# Nanobody substitutions against a bacterial SET domain protein

Target, a bacterial SET domain protein: MSKRAFSLAVVSSGPQGETAYLSPRCEVIDAPEKGGKTVVARAPIGKDELIAMWSGRLIGSAELATLPDAMRRRTVQVDEDLFLTSLNTTEGADMLNHSCAPNAGLRGQIGIVAMRDIAPGEEVTFDYAMCDSAPYDEFDCGCGAAECRGRVSGEDWRSPALWLRYDGYFSPYLALRIASLKGLRRAS

Starting nanobody, numbered sequentially along its chain: QVQLVEYGGGSVQAGGYLRLSCVASGSTVSSLNTGWYRQAPGKERELVASIYSSGDTYYADSVKGRFTISRDNAKNTVYLQMNSLKPEDTAVYYCAAVDLDRSFRLYWGQGTQVTVSS

Co-folded model of the target and the binder:
Amino acid sequence: MSKRAFSLAVVSSGPQGETAYLSPRCEVIDAPEKGGKTVVARAPIGKDELIAMWSGRLIGSAELATLPDAMRRRTVQVDEDLFLTSLNTTEGADMLNHSCAPNAGLRGQIGIVAMRDIAPGEEVTFDYAMCDSAPYDEFDCGCGAAECRGRVSGEDWRSPALWLRYDGYFSPYLALRIASLKGLRRAS
Amino acid sequence: QVQLVEYGGGSVQAGGYLRLSCVASGSTVSSLNTGWYRQAPGKERELVASIYSSGDTYYADSVKGRFTISRDNAKNTVYLQMNSLKPEDTAVYYCAAVDLDRSFRLYWGQGTQVTVSS
Repeated sequence: MSKRAFSLAVVSSGPQGETAYLSPRCEVIDAPEKGGKTVVARAPIGKDELIAMWSGRLIGSAELATLPDAMRRRTVQVDEDLFLTSLNTTEGADMLNHSCAPNAGLRGQIGIVAMRDIAPGEEVTFDYAMCDSAPYDEFDCGCGAAECRGRVSGEDWRSPALWLRYDGYFSPYLALRIASLKGLRRAS
Repeated sequence: QVQLVEYGGGSVQAGGYLRLSCVASGSTVSSLNTGWYRQAPGKERELVASIYSSGDTYYADSVKGRFTISRDNAKNTVYLQMNSLKPEDTAVYYCAAVDLDRSFRLYWGQGTQVTVSS
């Protein structure tokens, strides 16, 4: 059984009393071709540097089923049957979009770090398969990457190809599931 | 940049064995997550075995118990030992690697043909 650890090291740089974190090396910009907003780097970001830290209210799967669509799209799975839903529409951390060829990934349940050095001008993205395993925000993907899966699904975390690519960047609860499926559990 | 070159493909009778090699350059194989993929005609490319920088391994159910992945750090090489080969193992085999210290993308070799005849 994994240890659950919650770390509260939050530095807000947002102008409106934001409760989440987005790195000052990032900028939220309009992306009308994507139907909303996105995050780009405006300065170099080093590998493993913190990019974002989510905030919000923790809910279970029963409450998740009752959320309006807009709130579900601002929700991330953080553990077995545990979801974090953003309380407002102004958090820069919520503007990170999915890519099947991401440059950022999960560290812990709520932290997003660079998977590699990111140059100014790059869009900052992660793969939703790194944290999601329920069918609450599935869609046809238009990210354009050569690696694009075509559809983002709550089952994507089961792909051994993604285990290879995203090693060390899955949410902890998925990392435990994946280790079990690979047969890497150790008796304690 | 990571470069990968596969060796060891060929033709073999069912029940036989082959050993594939994937020689890496541009990065140390011990820092890579490396996988062997295969693609049969008309089928999607599938991952059959992988070895992580940690030394942990994964095998697809279709090859578990017959294939063994390993690496030799001195030769900067990853191997796939394929035993008890079946006609359904016939495919082009590709070495692929991820260097988690530099990039999230897969680097691919050009592939080597394995043909298993009955």

All structures and outcomes here are computed predictions, not laboratory measurements.

## Step 1: G35V

Problem: The binder's G35, in CDR1, grazes the target's helical L164. Should G35V be considered a predicted gain-of-binding variant?

Solution: No, it is predicted to lose binding, so the starting design remains the incumbent. Valine packs against L164, but binder L106 loses its contact with target R165. The added bulk probably nudges the interface out of register.

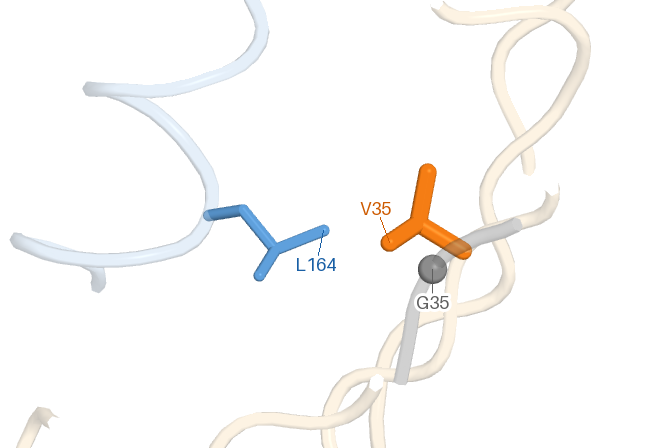
G35V beside target L164, with the old side chain gray, the new one orange and target residues blue. Each close-up shows one of several predicted models, with close polar atoms joined by dashes; only those that persist from model to model count as bonds in the text.

## Step 2: Y52L

Problem: Binder Y52, in CDR2, rests against target L164, D167 and K182. Which direction does predicted binding move with Y52L?

Solution: Sharply downward, and the incumbent stays. The model finds no reliable binding arrangement. Leucine is hydrophobic, but probably cannot replace the broad, flat face of an aromatic ring.

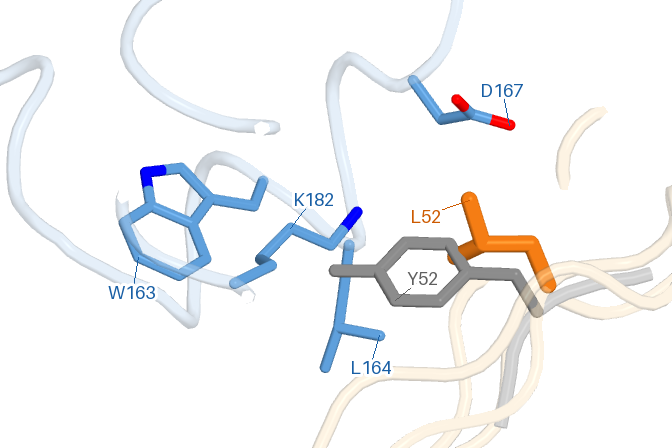
Y52L with target W163, L164, D167 and K182.

## Step 3: L106I

Problem: Binder L106, in CDR3, lies against the target's helical R165. Would you expect L106I to loosen the modelled hold on the target?

Solution: No, the predicted hold is about unchanged, and leucine stays. Isoleucine makes no consistent target contact, which suggests that this packing contributes little.

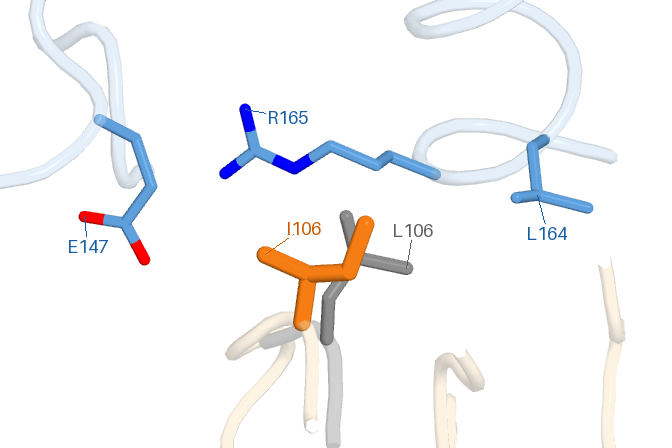
L106I with target E147, L164 and R165.

## Step 4: D101S

Problem: Binder D101, in CDR3, only brushes K47 in a target loop. Does D101S bring about stronger predicted binding than the incumbent's?

Solution: No, predicted binding weakens, and aspartate stays. Serine brushes K47 too, so contacts do not explain the loss. The smaller side chain may support the CDR3 loop less well.

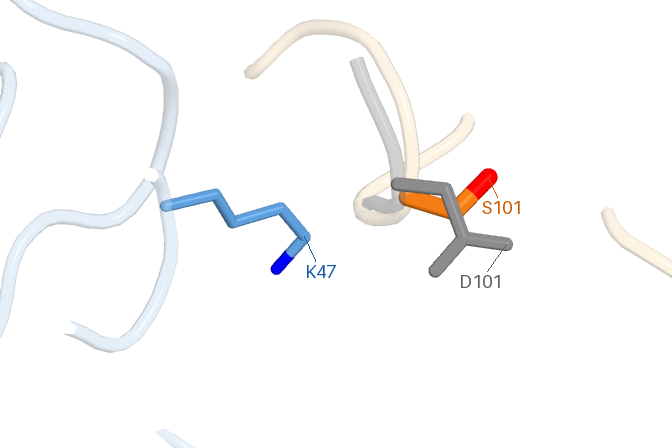
D101S near target K47.

## Step 5: T34E

Problem: Binder T34, in CDR1, has marginal contact with target L164. Is T34E a substitution I'd regret ordering, going by predicted binding?

Solution: Probably; predicted binding gets much worse, and threonine stays. No dependable complex emerges. A longer, charged side chain may fit poorly where a compact, β-branched one sat.

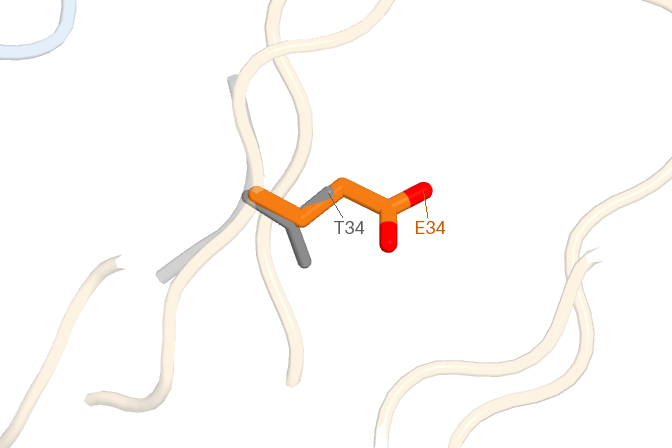
T34E laid onto the earlier design's pose, with no target residue close enough to draw.

## Step 6: D101N

Problem: Binder D101 lightly touches target K47. Should D101N count as a gain-of-binding variant in the model?

Solution: No, the predicted effect is neutral, and aspartate stays. Asparagine keeps the faint contact. Since it is tolerated and serine is not, shape or hydrogen bonding probably matters more here than negative charge.

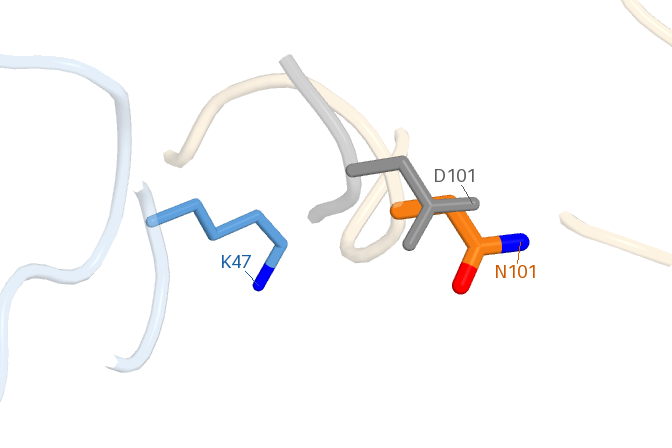
D101N near target K47.

## Step 7: D56E

Problem: Binder D56, in CDR2, sits against L184 in a target loop. Which way does computed binding move with D56E?

Solution: Nowhere; the prediction stays about flat, and the incumbent stands. The longer glutamate reaches target K182 as well as L184, but no salt bridge appears, and the extra contact seems to add little.

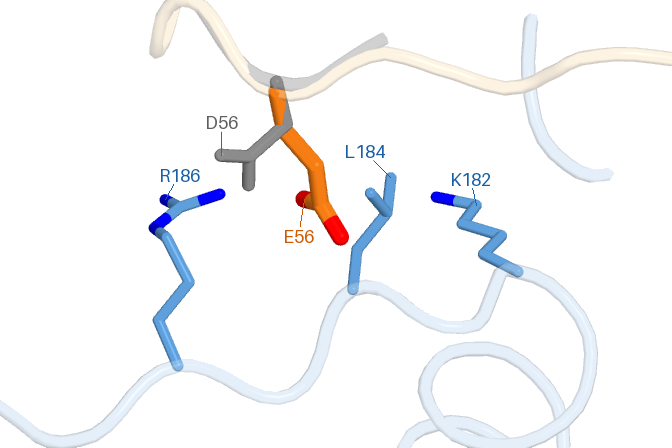
D56E with target K182, L184 and R186.

## Step 8: R102N

Problem: Binder R102, in CDR3, skims R116 in a target loop. Would you expect R102N to loosen the predicted hold?

Solution: No, the modelled hold tightens, and this variant becomes the incumbent. Asparagine skims target M115 and R116, too lightly to explain the gain. Removing a positive charge near R116 could help in this particular design, but that is conjecture.

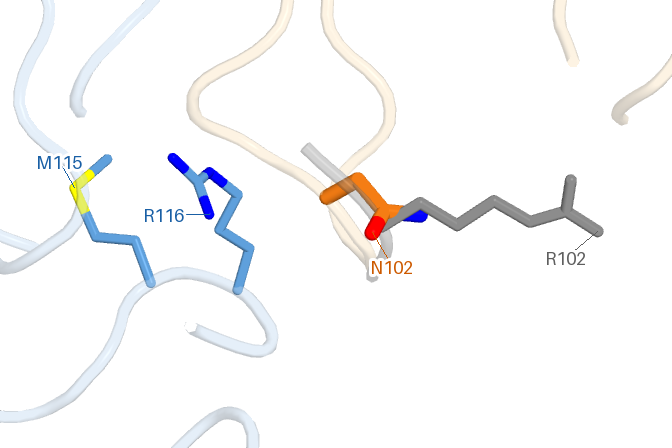
R102N with target M115 and R116.

## Step 9: N102I

Problem: The incumbent's N102 is in faint contact with target M115 and R116. Does N102I bring about stronger predicted binding?

Solution: No, predicted binding weakens greatly, so asparagine stays. Isoleucine grazes only R116, a small contact change for so large a drop. A hydrophobic, β-branched residue may suit this loop position poorly.

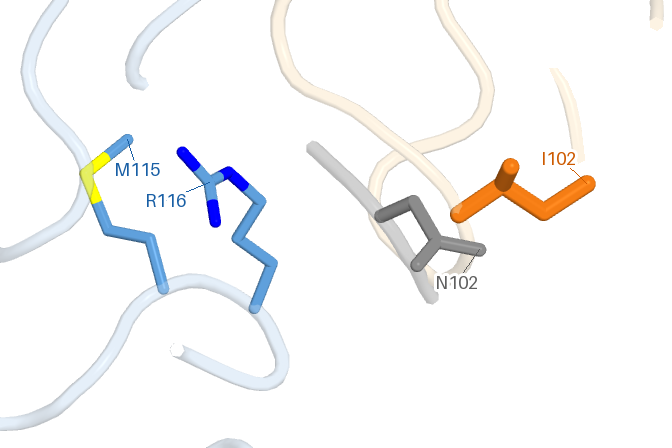
N102I with target M115 and R116.

## Step 10: V98W

Problem: Binder V98, in CDR3, nestles against L164 and R165 on a target helix. Would I regret ordering V98W, judging by modelled binding?

Solution: Probably; predicted binding falls steeply, and valine stays. The model cannot place the binder with confidence. Tryptophan is likely too large for the space against the helix.

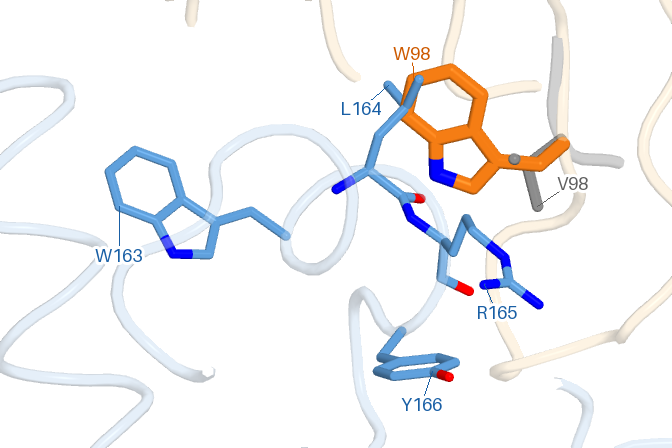
V98W laid onto the earlier design's pose, with target W163, L164, R165 and Y166.

## Step 11: L100R

Problem: In the incumbent, L100 of CDR3 just reaches the target loop residues K47 and D167. Should L100R be considered a predicted gain-of-binding variant?

Solution: Yes, it is predicted to gain binding, and it joins R102N in the new incumbent. Arginine forms a salt bridge with D167, while its backbone hydrogen-bonds to K47. Leucine made that backbone bond in the starting design, so the charge pairing is the likelier source of the gain.

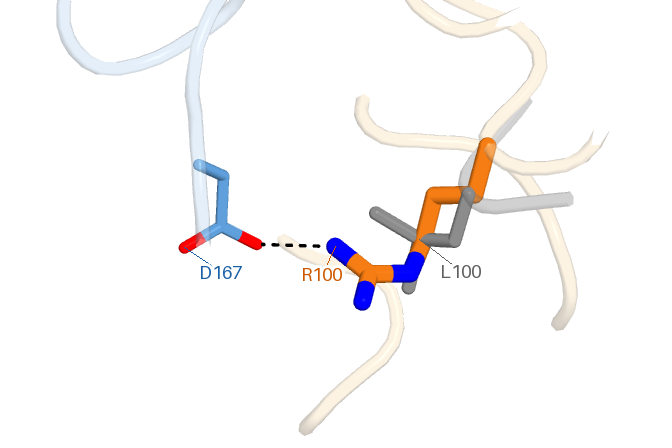
L100R beside target D167.

## Step 12: Y58W

Problem: Binder Y58, in CDR2, leans on the target's helical P160, W163 and K182. Which direction does modelled binding move with Y58W?

Solution: Upward, by prediction, so Y58W enters the incumbent alongside R102N and L100R. Tryptophan touches the same residues. Its larger ring system probably covers the proline, the indole and the lysine's hydrocarbon stem more fully.

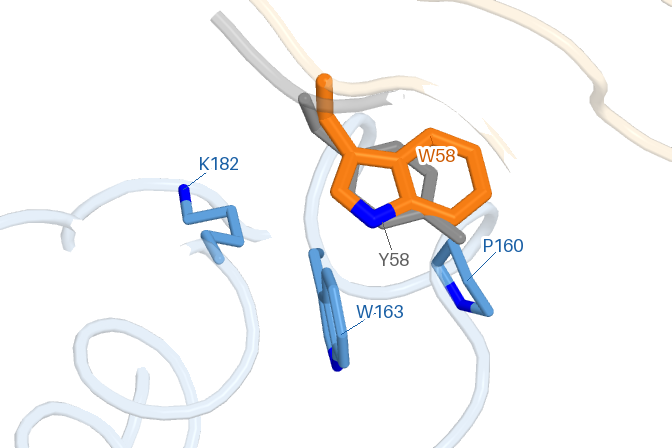
Y58W with target P160, W163 and K182.

## Step 13: T34V

Problem: Binder T34 sits at the fringe of target L164. Would you expect T34V to loosen the computed hold?

Solution: No, the predicted hold is essentially unchanged, and threonine stays. Valine also grazes L164, although binder R100 loses its backbone hydrogen bond to target K47. Set beside T34E, this suggests that a compact, uncharged side chain matters more than the hydroxyl.

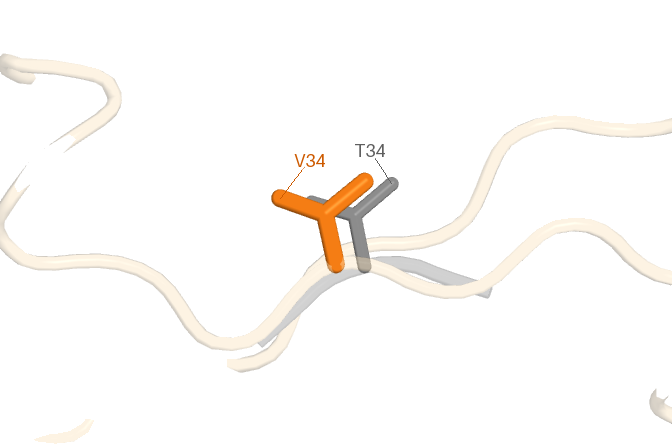
T34V, with no target residue close enough to draw.

## Step 14: Y52W

Problem: The incumbent's Y52 lies against target W163, L164 and D167. Does Y52W bring about stronger predicted binding than the incumbent's?

Solution: No, predicted binding is far weaker, and tyrosine stays. Tryptophan keeps those contacts and adds target K182, while binder R100 loses its backbone bond to target K47. T34V loses that bond harmlessly, so a poor fit of the bulkier ring is the more plausible cause.

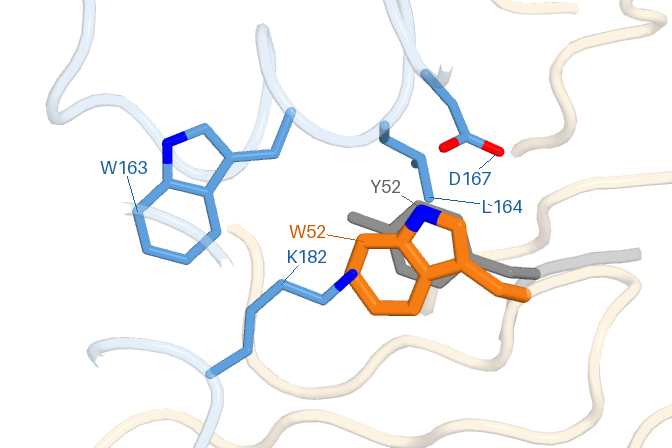
Y52W with target W163, L164, D167 and K182.

## Step 15: Y52F

Problem: Binder Y52 spans target W163, L164 and D167. Is Y52F a substitution I'd regret ordering, as far as predicted binding goes?

Solution: Not really; predicted binding is about the same, and the incumbent stands. Phenylalanine keeps that packing and also reaches target K182. The six-membered ring appears to do the work, with the hydroxyl dispensable.

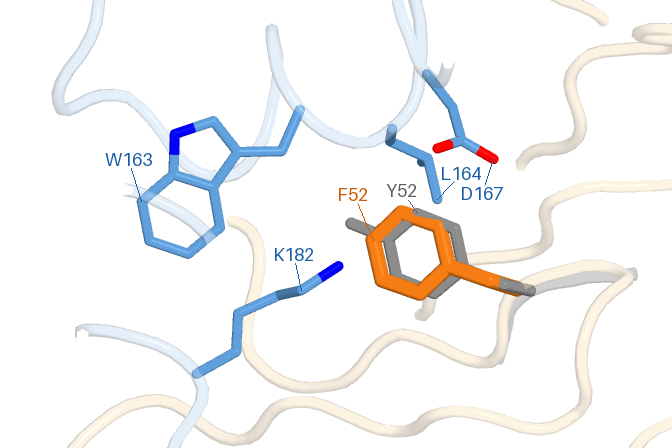
Y52F with target W163, L164, D167 and K182.

## Step 16: N102R

Problem: Binder N102 now grazes only target R116. Should N102R, which restores the starting residue, be considered a predicted gain-of-binding variant?

Solution: No, the prediction is neutral, and asparagine stays. Arginine brushes target M115 and R116, while binder R100 loses its backbone bond to target K47 and binder L106 loses contact with target R165. Asparagine's earlier advantage therefore seems to depend on the rest of the binder, which casts doubt on simple charge repulsion.

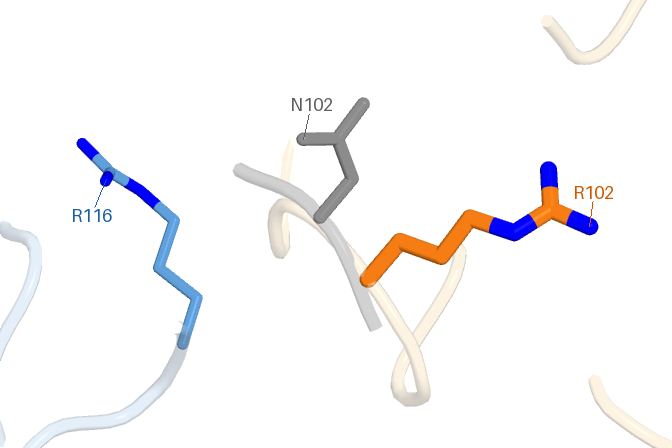
N102R near target R116.

## Step 17: G35Y

Problem: Binder G35 makes only glancing contact with target L164. Which way does predicted binding move with G35Y?

Solution: Far downward, and glycine stays. No trustworthy pose is found. Tyrosine costs more than valine does, consistent with there being little room for a side chain here.

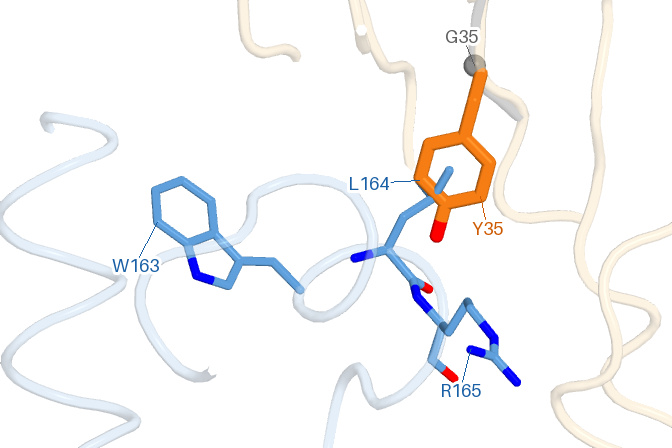
G35Y laid onto the earlier design's pose, with target W163, L164 and R165.

## Step 18: Y52R

Problem: Binder Y52 covers target W163, L164 and D167. Would you expect Y52R to loosen the modelled hold?

Solution: Yes, the predicted hold loosens greatly, and tyrosine stays. Arginine forms a salt bridge with D167 but brings positive charge close to target K182. That repulsion and the lost aromatic packing probably outweigh the new bridge.

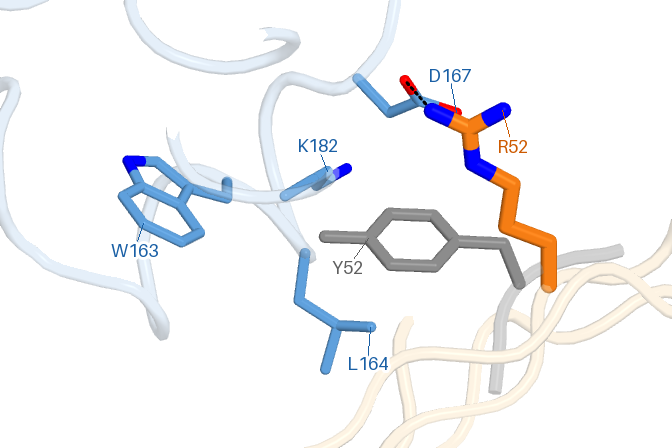
Y52R with target W163, L164, D167 and K182.

## The best design

The best design arises at step 12 and carries Y58W, L100R and R102N. It is predicted to bind far better than the start, with a confidently modelled interface.

Its sequence: QVQLVEYGGGSVQAGGYLRLSCVASGSTVSSLNTGWYRQAPGKERELVASIYSSGDTWYADSVKGRFTISRDNAKNTVYLQMNSLKPEDTAVYYCAAVDRDNSFRLYWGQGTQVTVSS

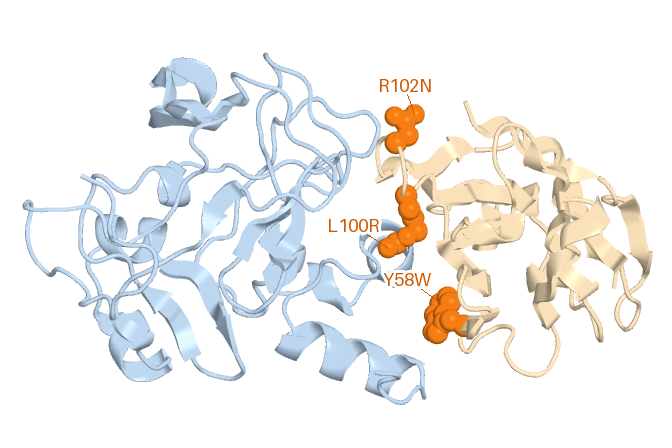
The whole final complex, with the target pale blue, the binder pale orange and side chains that differ from the start as orange spheres.

## What this target wants from a binder

The predictions favor close packing on the target's helical P160, W163, L164 and R165. On the binder, that means tryptophan at 58, tyrosine or phenylalanine at 52, and a compact residue such as valine at 98. They also favor arginine at binder position 100 to pair with target D167.

Other modelled contacts are untested by substitution. Binder N33 hydrogen-bonds to target D167 and the L164 backbone, framework L47 meets target P160, and binder F104 rests on target M115, R165 and Y169.

Among the binder's supporting positions, the predictions favor glycine at 35, threonine or valine at 34, aspartate or asparagine at 101, and a polar residue at 102. Conservative swaps at 56 and 106 make little difference.

They argue against bulk at 35 or 98, glutamate at 34, serine at 101, isoleucine at 102, and leucine, tryptophan or arginine at 52. An added contact, even a salt bridge, does not by itself improve predicted binding.